Designing a minibinder against a UspA domain protein

The target is a UspA (universal stress protein A) domain protein from Thioalkalivibrio.

Target sequence: MELKTMLVPVDGSANAWRAVEVAADLAAKYQTRVVLVSVLLQGEVPPHIRKLSDLPDPNDPPLAVGGAAVGSSVPPKVLRDIAKKLNEQAHEYFTALGVTDIGHHVEDGSPAKVILQQAEYHDVDMIVMGSRGLGGLQGLLAGSVSHKVQQLARCIVVTVN

Starting binder, 63 residues: MSEEYYNYKVKNEEELRRKIREFKEEAKKRKENPDEGIVTFFLGDYSYIVYFDDGKFYILEFR

The predicted pose of the binder on its target:
């Protein structure tokens, strides 16, 4: 099998990070071009993000002034900046393992649809993703994205538990 | 590899809180540009992203 290009969705979850680790090992061995993608779902605020204000230290001041700090919606700009930083972290991990041809994107839309569109656009040979990935920043049910991608992708799909 | 660029697995809430506090203290000492930073902690199946931008911290929890 020739592995020319792979797509790796990134969402900040532990499950997605394990997928990044698997993808990096493969890409280093095959000298594969890697496309990293983070998907932002506009319009709906994920409810679970709003629960964070008091977990780390009840004695700390609120983390964001002017809102119900942790437990309120995160501004879309901040979510986009976080997504870019997560892609940069994955990029550095791939680079450390000797992968040199890496692109990364932040895209808006439904995660499964964006992943499938990006896989087609880049003519990828393989998608490597977490089995529960892309529910994190988006608030979607764990596993629903990977299930759709497995059903509809026209390339190899590797799901990492 | 730099620990600042990698995700950290933590074993319990006490360690999570300590690591977040350390990140906040380091970010407060850093007064230079860019005044932003990010770290991710994993506790079991949960991820905690701590993002710092221009005097504000955001903590996101998800699975």
């Amino acid at each position: 099998m020739e592995l020319k290009t792979m797509l790796v969705p990134v969402d900040g979850s532990a499950n997605a990070w394990r997928a990044v680790e698997v993808a990096a090992d493969l890409a280093a061995k095959y000298q594969t071009r890697v496309v990293l993608v983070s998907v932002l779902l506009q319009g709906e605020v994920p409810p679970h993000i709003r629960k964070l204000s008091d977990l780390p230290d009840p004695n700390d001041p609120p983390l964001a002034v002017g809102g119900a700090a942790v437990g309120s919606s995160v501004p879309p700009k901040v979510l986009r900046d976080i997504a870019k930083k997560l892609n940069e972290q994955a990029h550095e991990y791939f680079t450390a393992l000797g992968v040199t041809d890496i692109g990364h994107h932040v895209e808006d839309g439904s995660p499964a649809k964006v992943i499938l569109q990006q896989a087609e656009y880049h003519d990828v040979d393989m998608i490597v993703m977490g089995s529960r990935g892309l529910g994190g920043l988006q608030g979607l049910l764990a596993g629903s994205v990977s299930h759709k991608v497995q059903q509809l992708a026209r390339c190899i799909v590797v799901t990492v538990n | 590899m730099s620990e600042e660029y990698y995700n950290y697995k933590v074993k319990n809430e006490e360690e999570l809180r300590r690591k977040i506090r350390e990140f906040k203290e380091e970010a407060k000492k850093r007064k230079e540009n860019p005044d932003e930073g990010i770290v991710t902690f994993f506790l079991g199946d949960y991820s905690y992203i701590v993002y710092f931008d221009d005097g504000k911290f955001y903590i996101l929890e998800f699975r």

The site includes the target's D11–W17 stretch, a loop and short helix spanning L41–L55, and a helical face from V78 to A96. All structures here are modeled, and every binding effect is a prediction drawn from them, not a measurement. Each mutant is built on the running best and compared with it. Swaps always refer to binder residues, and target residues are identified as such.

1. Problem: Would K9Y+F62R be predicted to help or hurt the interaction with the target? Solution: Neither, really. On the binder's third strand, F62 packs against target D11, G12, S13, G136 and L137, whereas R62 only grazes the area. Y9, in a loop, brushes target W17 and E21. New contacts elsewhere, including binder Y58 with target V74, may offset the lost packing. Neither swap is kept.

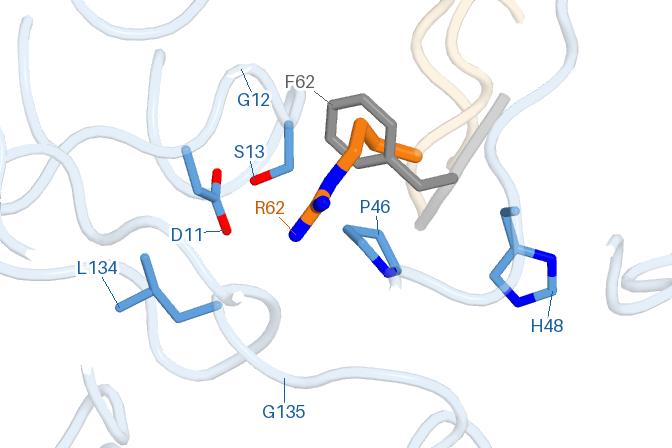
F62R near target D11, G12 and S13, with the old side chain gray, the new one orange and target residues blue. Only one of the repeated predictions is pictured each time, with dashes for its possible hydrogen bonds; only those that persist from model to model count as bonds in the text.

2. Problem: Is E36H+I59Q bad news for predicted binding? Solution: Yes, it's bad news. On the first strand, E36 forms a salt bridge with target K85, which histidine reduces to a hydrogen bond. On the third, I59 rests against target L52, P56 and L63, while polar Q59 makes only glancing contact. Either the weaker charge pairing or the lost hydrophobic packing could be responsible.

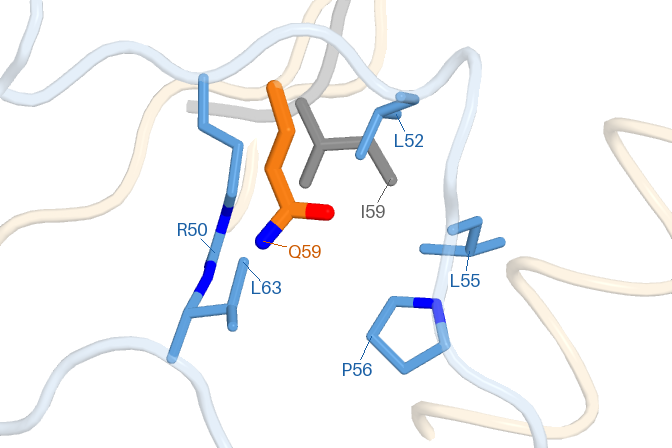
I59Q beside target L52, P56 and L63.

3. Problem: Does Y51W+I59L+E61H+R63Q weaken the modeled interaction? Solution: Yes, it weakens it. On the second strand, W51 keeps tyrosine's contacts with target V78 and I82 but loses D81, and L59 retains only target L52. H61 gains packing against target R50, while position 63 stays peripheral. The binder also shifts, so blame is hard to assign.

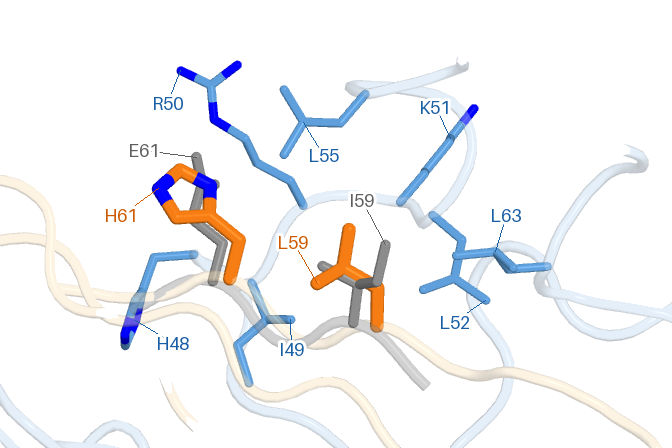
E61H and I59L among target H48, R50 and L52.

4. Problem: Give a verdict on I20A+F42G+L60K+F62W: tighter, looser, or same predicted binding? Solution: Much looser. The mutant has no reliable placement on the target, so only the old contacts offer clues. I20A trims a helix side chain that touches target P56, F42G removes the ring lying on target S13, A14 and W17, and L60K puts a charge where leucine meets target I49, V74 and I82. W62 adds bulk. Disrupting several nonpolar contacts at once plausibly explains the drop.

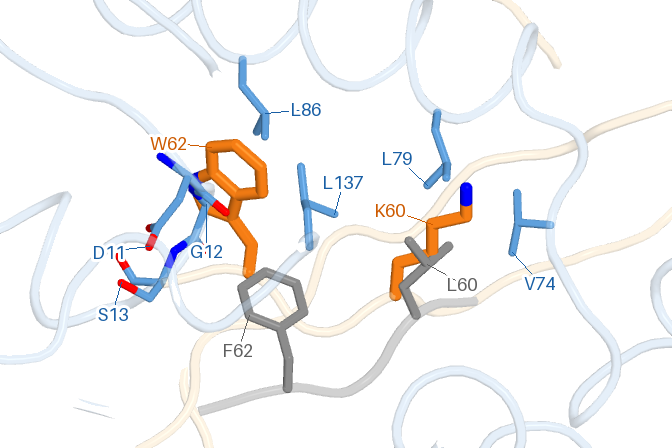
F62W and L60K laid onto the earlier pose, near target G12, S13 and V74.

5. Problem: Is F42L+S47T+F57V+F62N a predicted upgrade? Solution: No, a downgrade. Its position on the target is uncertain. The swaps remove both aromatic rings flanking target S13 and add a branch to S47, which hydrogen-bonds to the backbone of target G12 and A14. That stretch may tolerate little extra bulk at 47. F57 has no steady contact to lose.

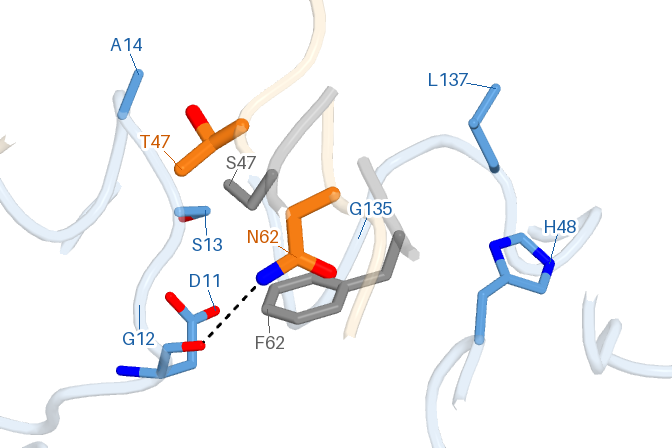
F62N and S47T near target G12, S13 and A14.

6. Problem: Does the E13P+F42L+Y51Q+F62L variant enhance predicted binding? Solution: No, it reduces it sharply. No dependable bound arrangement emerges. Three interface rings disappear, including Y51 from target V78, D81 and I82, and their replacements offer less flat packing surface. E13 makes no steady contact, but proline could disturb the binder's helix.

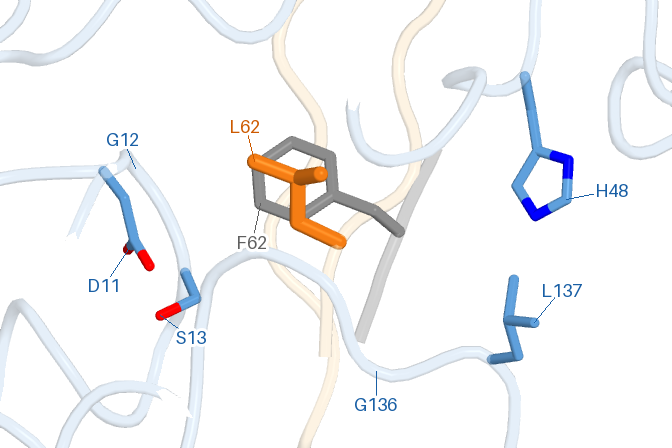
F62L near target D11, G12 and S13.

7. Problem: Would E36K+F57L help or hurt in the model? Solution: Hurt. Lysine replaces the salt bridge to target K85 with a faint contact between like charges. L57 merely brushes target P61, L63 and A64, and binder F62 loses target G136. Together with mutant 2, this suggests a preference for an acid at 36, though neither mutant isolates it.

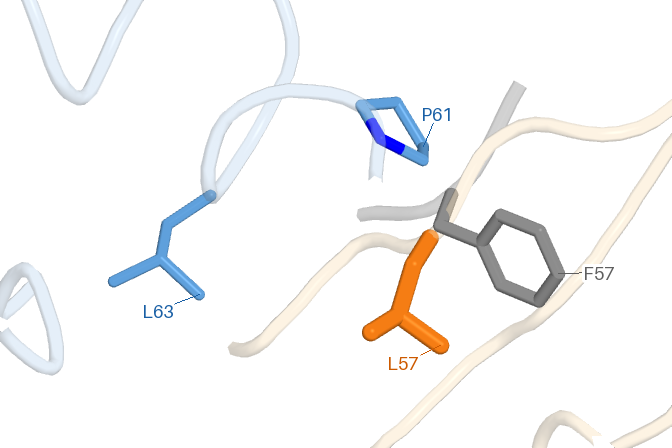
F57L beside target P61 and L63.

8. Problem: Is N7P+R17E bad news for the binder's predicted affinity? Solution: No, it's good news. P7 packs on target W17, as N7 does. In the binder's helix, R17 grazes target P56, D57 and P58, while E17 has no steady partner. These contacts do not explain the gain, although proline may stiffen its loop. Both swaps enter the running best.

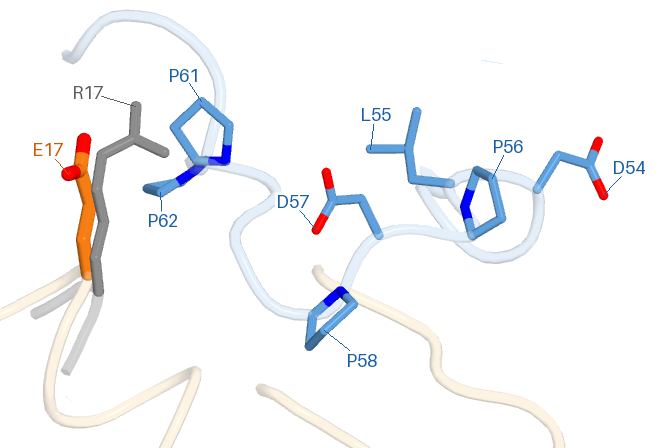
R17E near target P56, D57 and P58.

9. Problem: Does Y6I+F57L weaken the computed interaction? Solution: No, it is essentially unaffected. In the binder's opening loop, Y6 packs on target E92 and Y93, and the smaller I6 keeps only Y93. L57 gains a backbone hydrogen bond with target D54, and binder I38 picks up target L86. Gains and losses may cancel, and the running best stands.

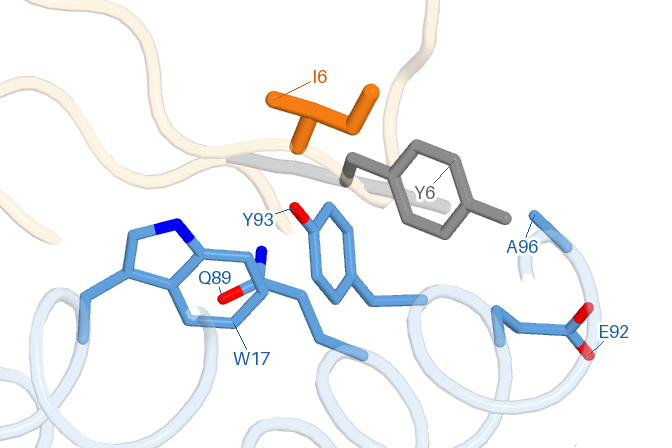
Y6I beside target E92 and Y93.

10. Problem: Give a verdict on Y46A+I59F: tighter, looser, or same in the model? Solution: Looser. Alanine gives up Y46's packing against target V65 and G66. F59 keeps target L52 and adds a backbone hydrogen bond with target A64, but the binder shifts, and its I49, Y58 and F62 each lose a contact. The new bond apparently does not repay the lost packing.

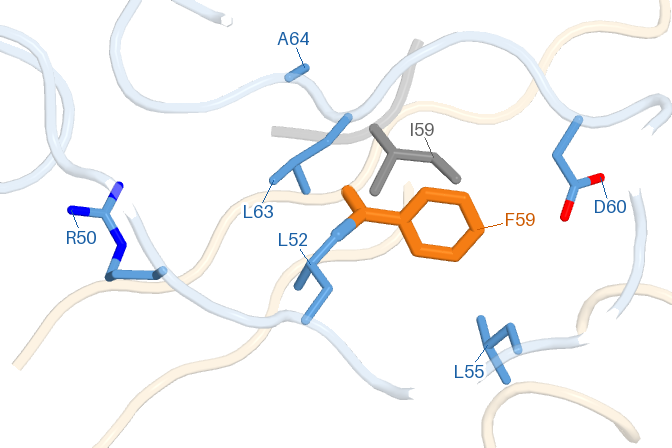
I59F near target L52 and A64.

11. Problem: Is I38L+F62R an upgrade in predicted binding? Solution: Yes, an upgrade. On the first strand, I38 touches only target K85 in the running best, while L38 also reaches the hydrophobic I82 and L86. As the binder shifts, R62 trades phenylalanine's contacts with target G12, H48 and I49 for a hydrogen bond to the target D11 backbone and packing on P47, keeping S13. F62R is also part of the neutral mutant 1, so its value may depend on its surroundings. Both swaps carry forward.

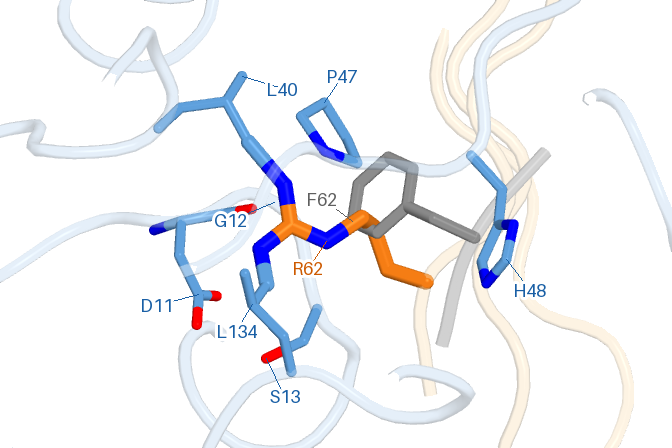
F62R among target D11, S13 and P47.

12. Problem: Does the F42W+S47R+F57L+Y58V variant enhance modeled binding? Solution: No, it greatly reduces it. The model cannot place this binder with confidence. W42 and R47 may crowd the surface around target G12–A14, where serine fits close to the backbone. Valine is probably too short to replace Y58 against target K51, V74 and V78. Position 57 bonds to target L52 through its backbone, which leucine could also do.

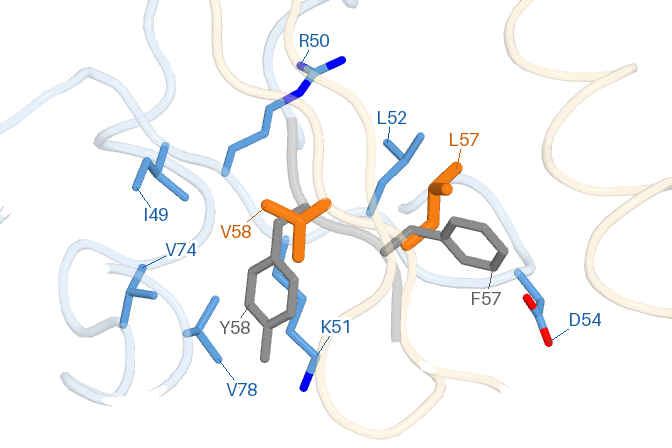
Y58V and F57L laid onto the earlier pose, near target L52, V74 and V78.

13. Problem: Would F57Q+Y58S be expected to help or hurt binding? Solution: Hurt, badly. The bound arrangement is again uncertain. Two neighboring aromatic residues on the third strand become polar, and serine cannot cover target V74 and V78 as tyrosine does. Y58 is the likelier loss at the interface, though F57 might support the binder's own fold.

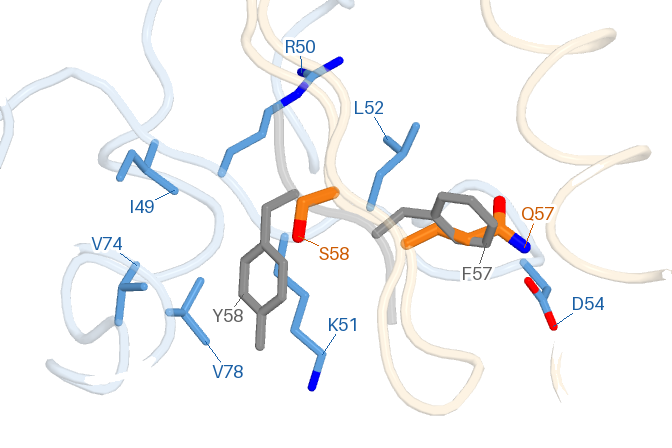
Y58S and F57Q laid onto the earlier pose, near target K51, V74 and V78.

14. Problem: Is Y6V+S47A+L60I+R63Q bad news for computed binding? Solution: No, it's good news. L60 lies against target P47, H48 and I49, whereas I60 meets target V74 and I82, a good match for a branched hydrocarbon. A47 keeps target S13 but drops the hydrogen bond to G12, which thus seems dispensable. V6 loosens its contact with target Y93, Q63 remains marginal, and binder R62 gains a bond to the target Q42 backbone. No swap earns individual credit, and all four join the running best.

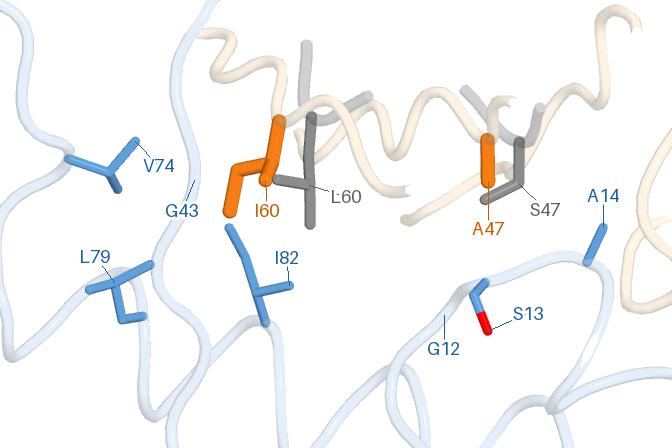
L60I and S47A with target S13, V74 and I82.

15. Problem: Does F42I+F57L weaken the predicted interaction? Solution: Yes, it weakens it. F42 spans target S13, A14 and W17, but I42 reaches only A14. L57 preserves the backbone bonds with target D54, and binder K24 exchanges target L52 for a salt bridge with D54. Since F57L also appears in the neutral mutant 9, the missing ring at 42 is the likelier cause.

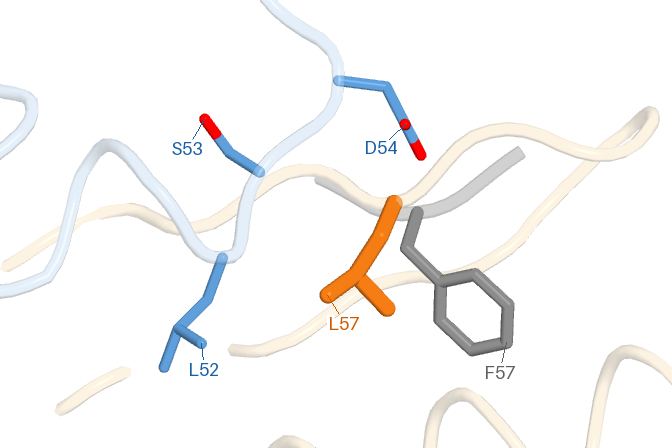
F57L beside target L52, S53 and D54.

16. Problem: Give a verdict on E4L+K24Y: is binding predicted to be tighter, looser, or the same? Solution: Looser. Position 4 makes no steady contact either way. From the binder's helix, K24 hydrogen-bonds to the target L52 backbone, while Y24 finds no partner. The binder shifts and loses more, including the bond between its F57 and target D54. Lysine's flexible reach may help secure this edge.

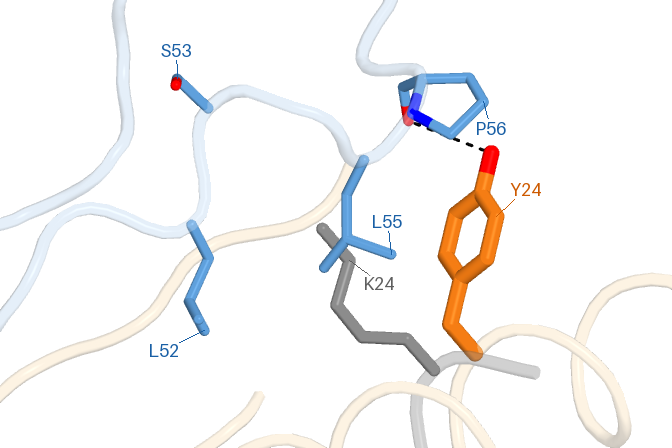
K24Y near target L52, S53 and L55.

17. Problem: Is E61Y+R62V a modeled upgrade? Solution: No, a downgrade. E61 pairs its backbone with target E44 and packs on P46, whereas Y61 meets target H48, V65 and G66. V62 keeps target S13 but lacks arginine's reach to L41 and its bond to Q42. The binder moves, and its I20, R21 and K24 all leave target L52, probably outweighing the new contacts.

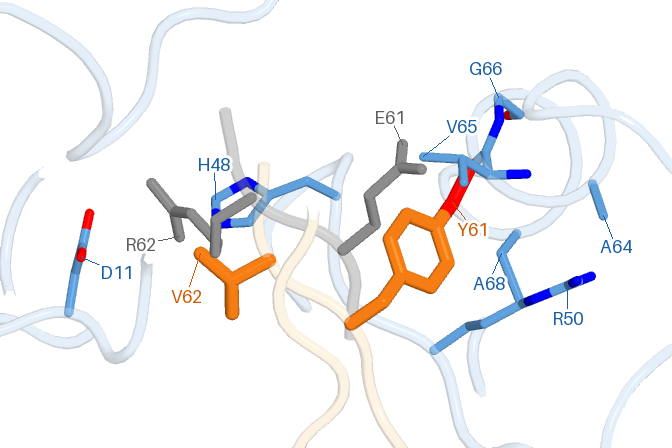
E61Y and R62V near target D11, H48, V65 and G66.

18. Problem: Does the F42N+F57S variant enhance expected binding? Solution: No, it reduces it substantially. N42 touches only target A14, abandoning S13 and W17. S57 keeps the backbone pairing with target D54 and adds hydrogen bonds along L52–D54. Those bonds apparently cannot make up for removing two aromatic rings.

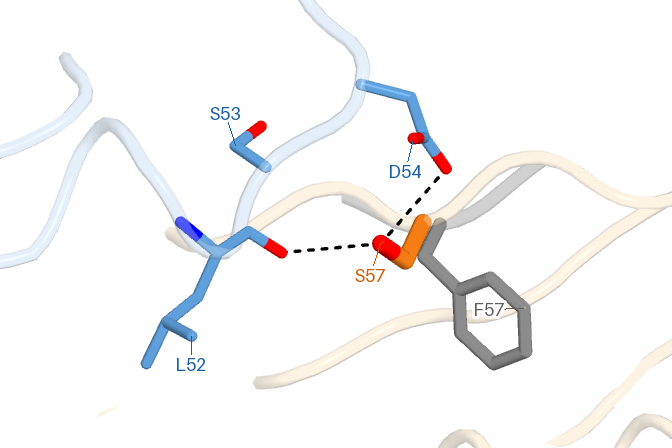
F57S beside target L52, S53 and D54.

The overall best is mutant 14, which carries Y6V+N7P+R17E+I38L+S47A+L60I+F62R+R63Q relative to the start. Its predicted binding is far better than the starting binder's, and its interface is modeled with confidence.

Final binder: MSEEYVPYKVKNEEELERKIREFKEEAKKRKENPDEGLVTFFLGDYAYIVYFDDGKFYIIERQ

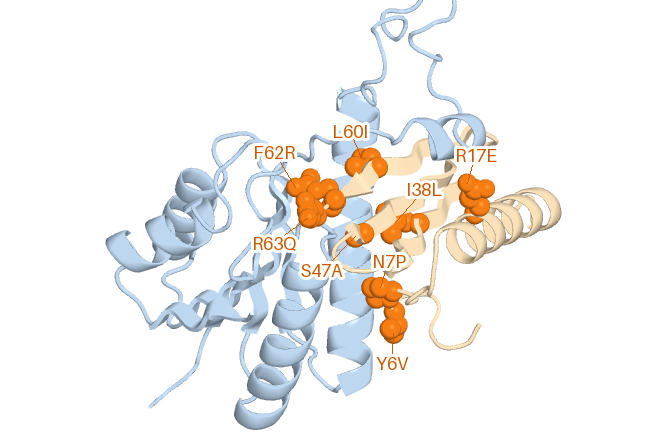
The final complex, with the target pale blue, the binder pale orange and side chains that differ from the start as orange spheres.

What does this target want? The predictions favor broad hydrophobic coverage of its V74–L86 region, with branched side chains at binder positions 38, 49 and 60 and tyrosines at 51 and 58. They favor an acid at binder 36, facing target K85. Against target S13, A14 and W17, they favor phenylalanine at binder 42, with a small residue at 47 nearby.

Along the target's L41–L55 stretch, the favored binder uses I20 and I59 for packing, K24 and R62 to reach backbone groups, and the backbones of 57 and 61 for hydrogen bonds. The predictions argue against replacing F42, shrinking Y58, placing a bulky residue at 47, reversing the charge at 36, or trading hydrophobic packing for polar side chains. Because every mutant combines swaps, each preference remains an inference.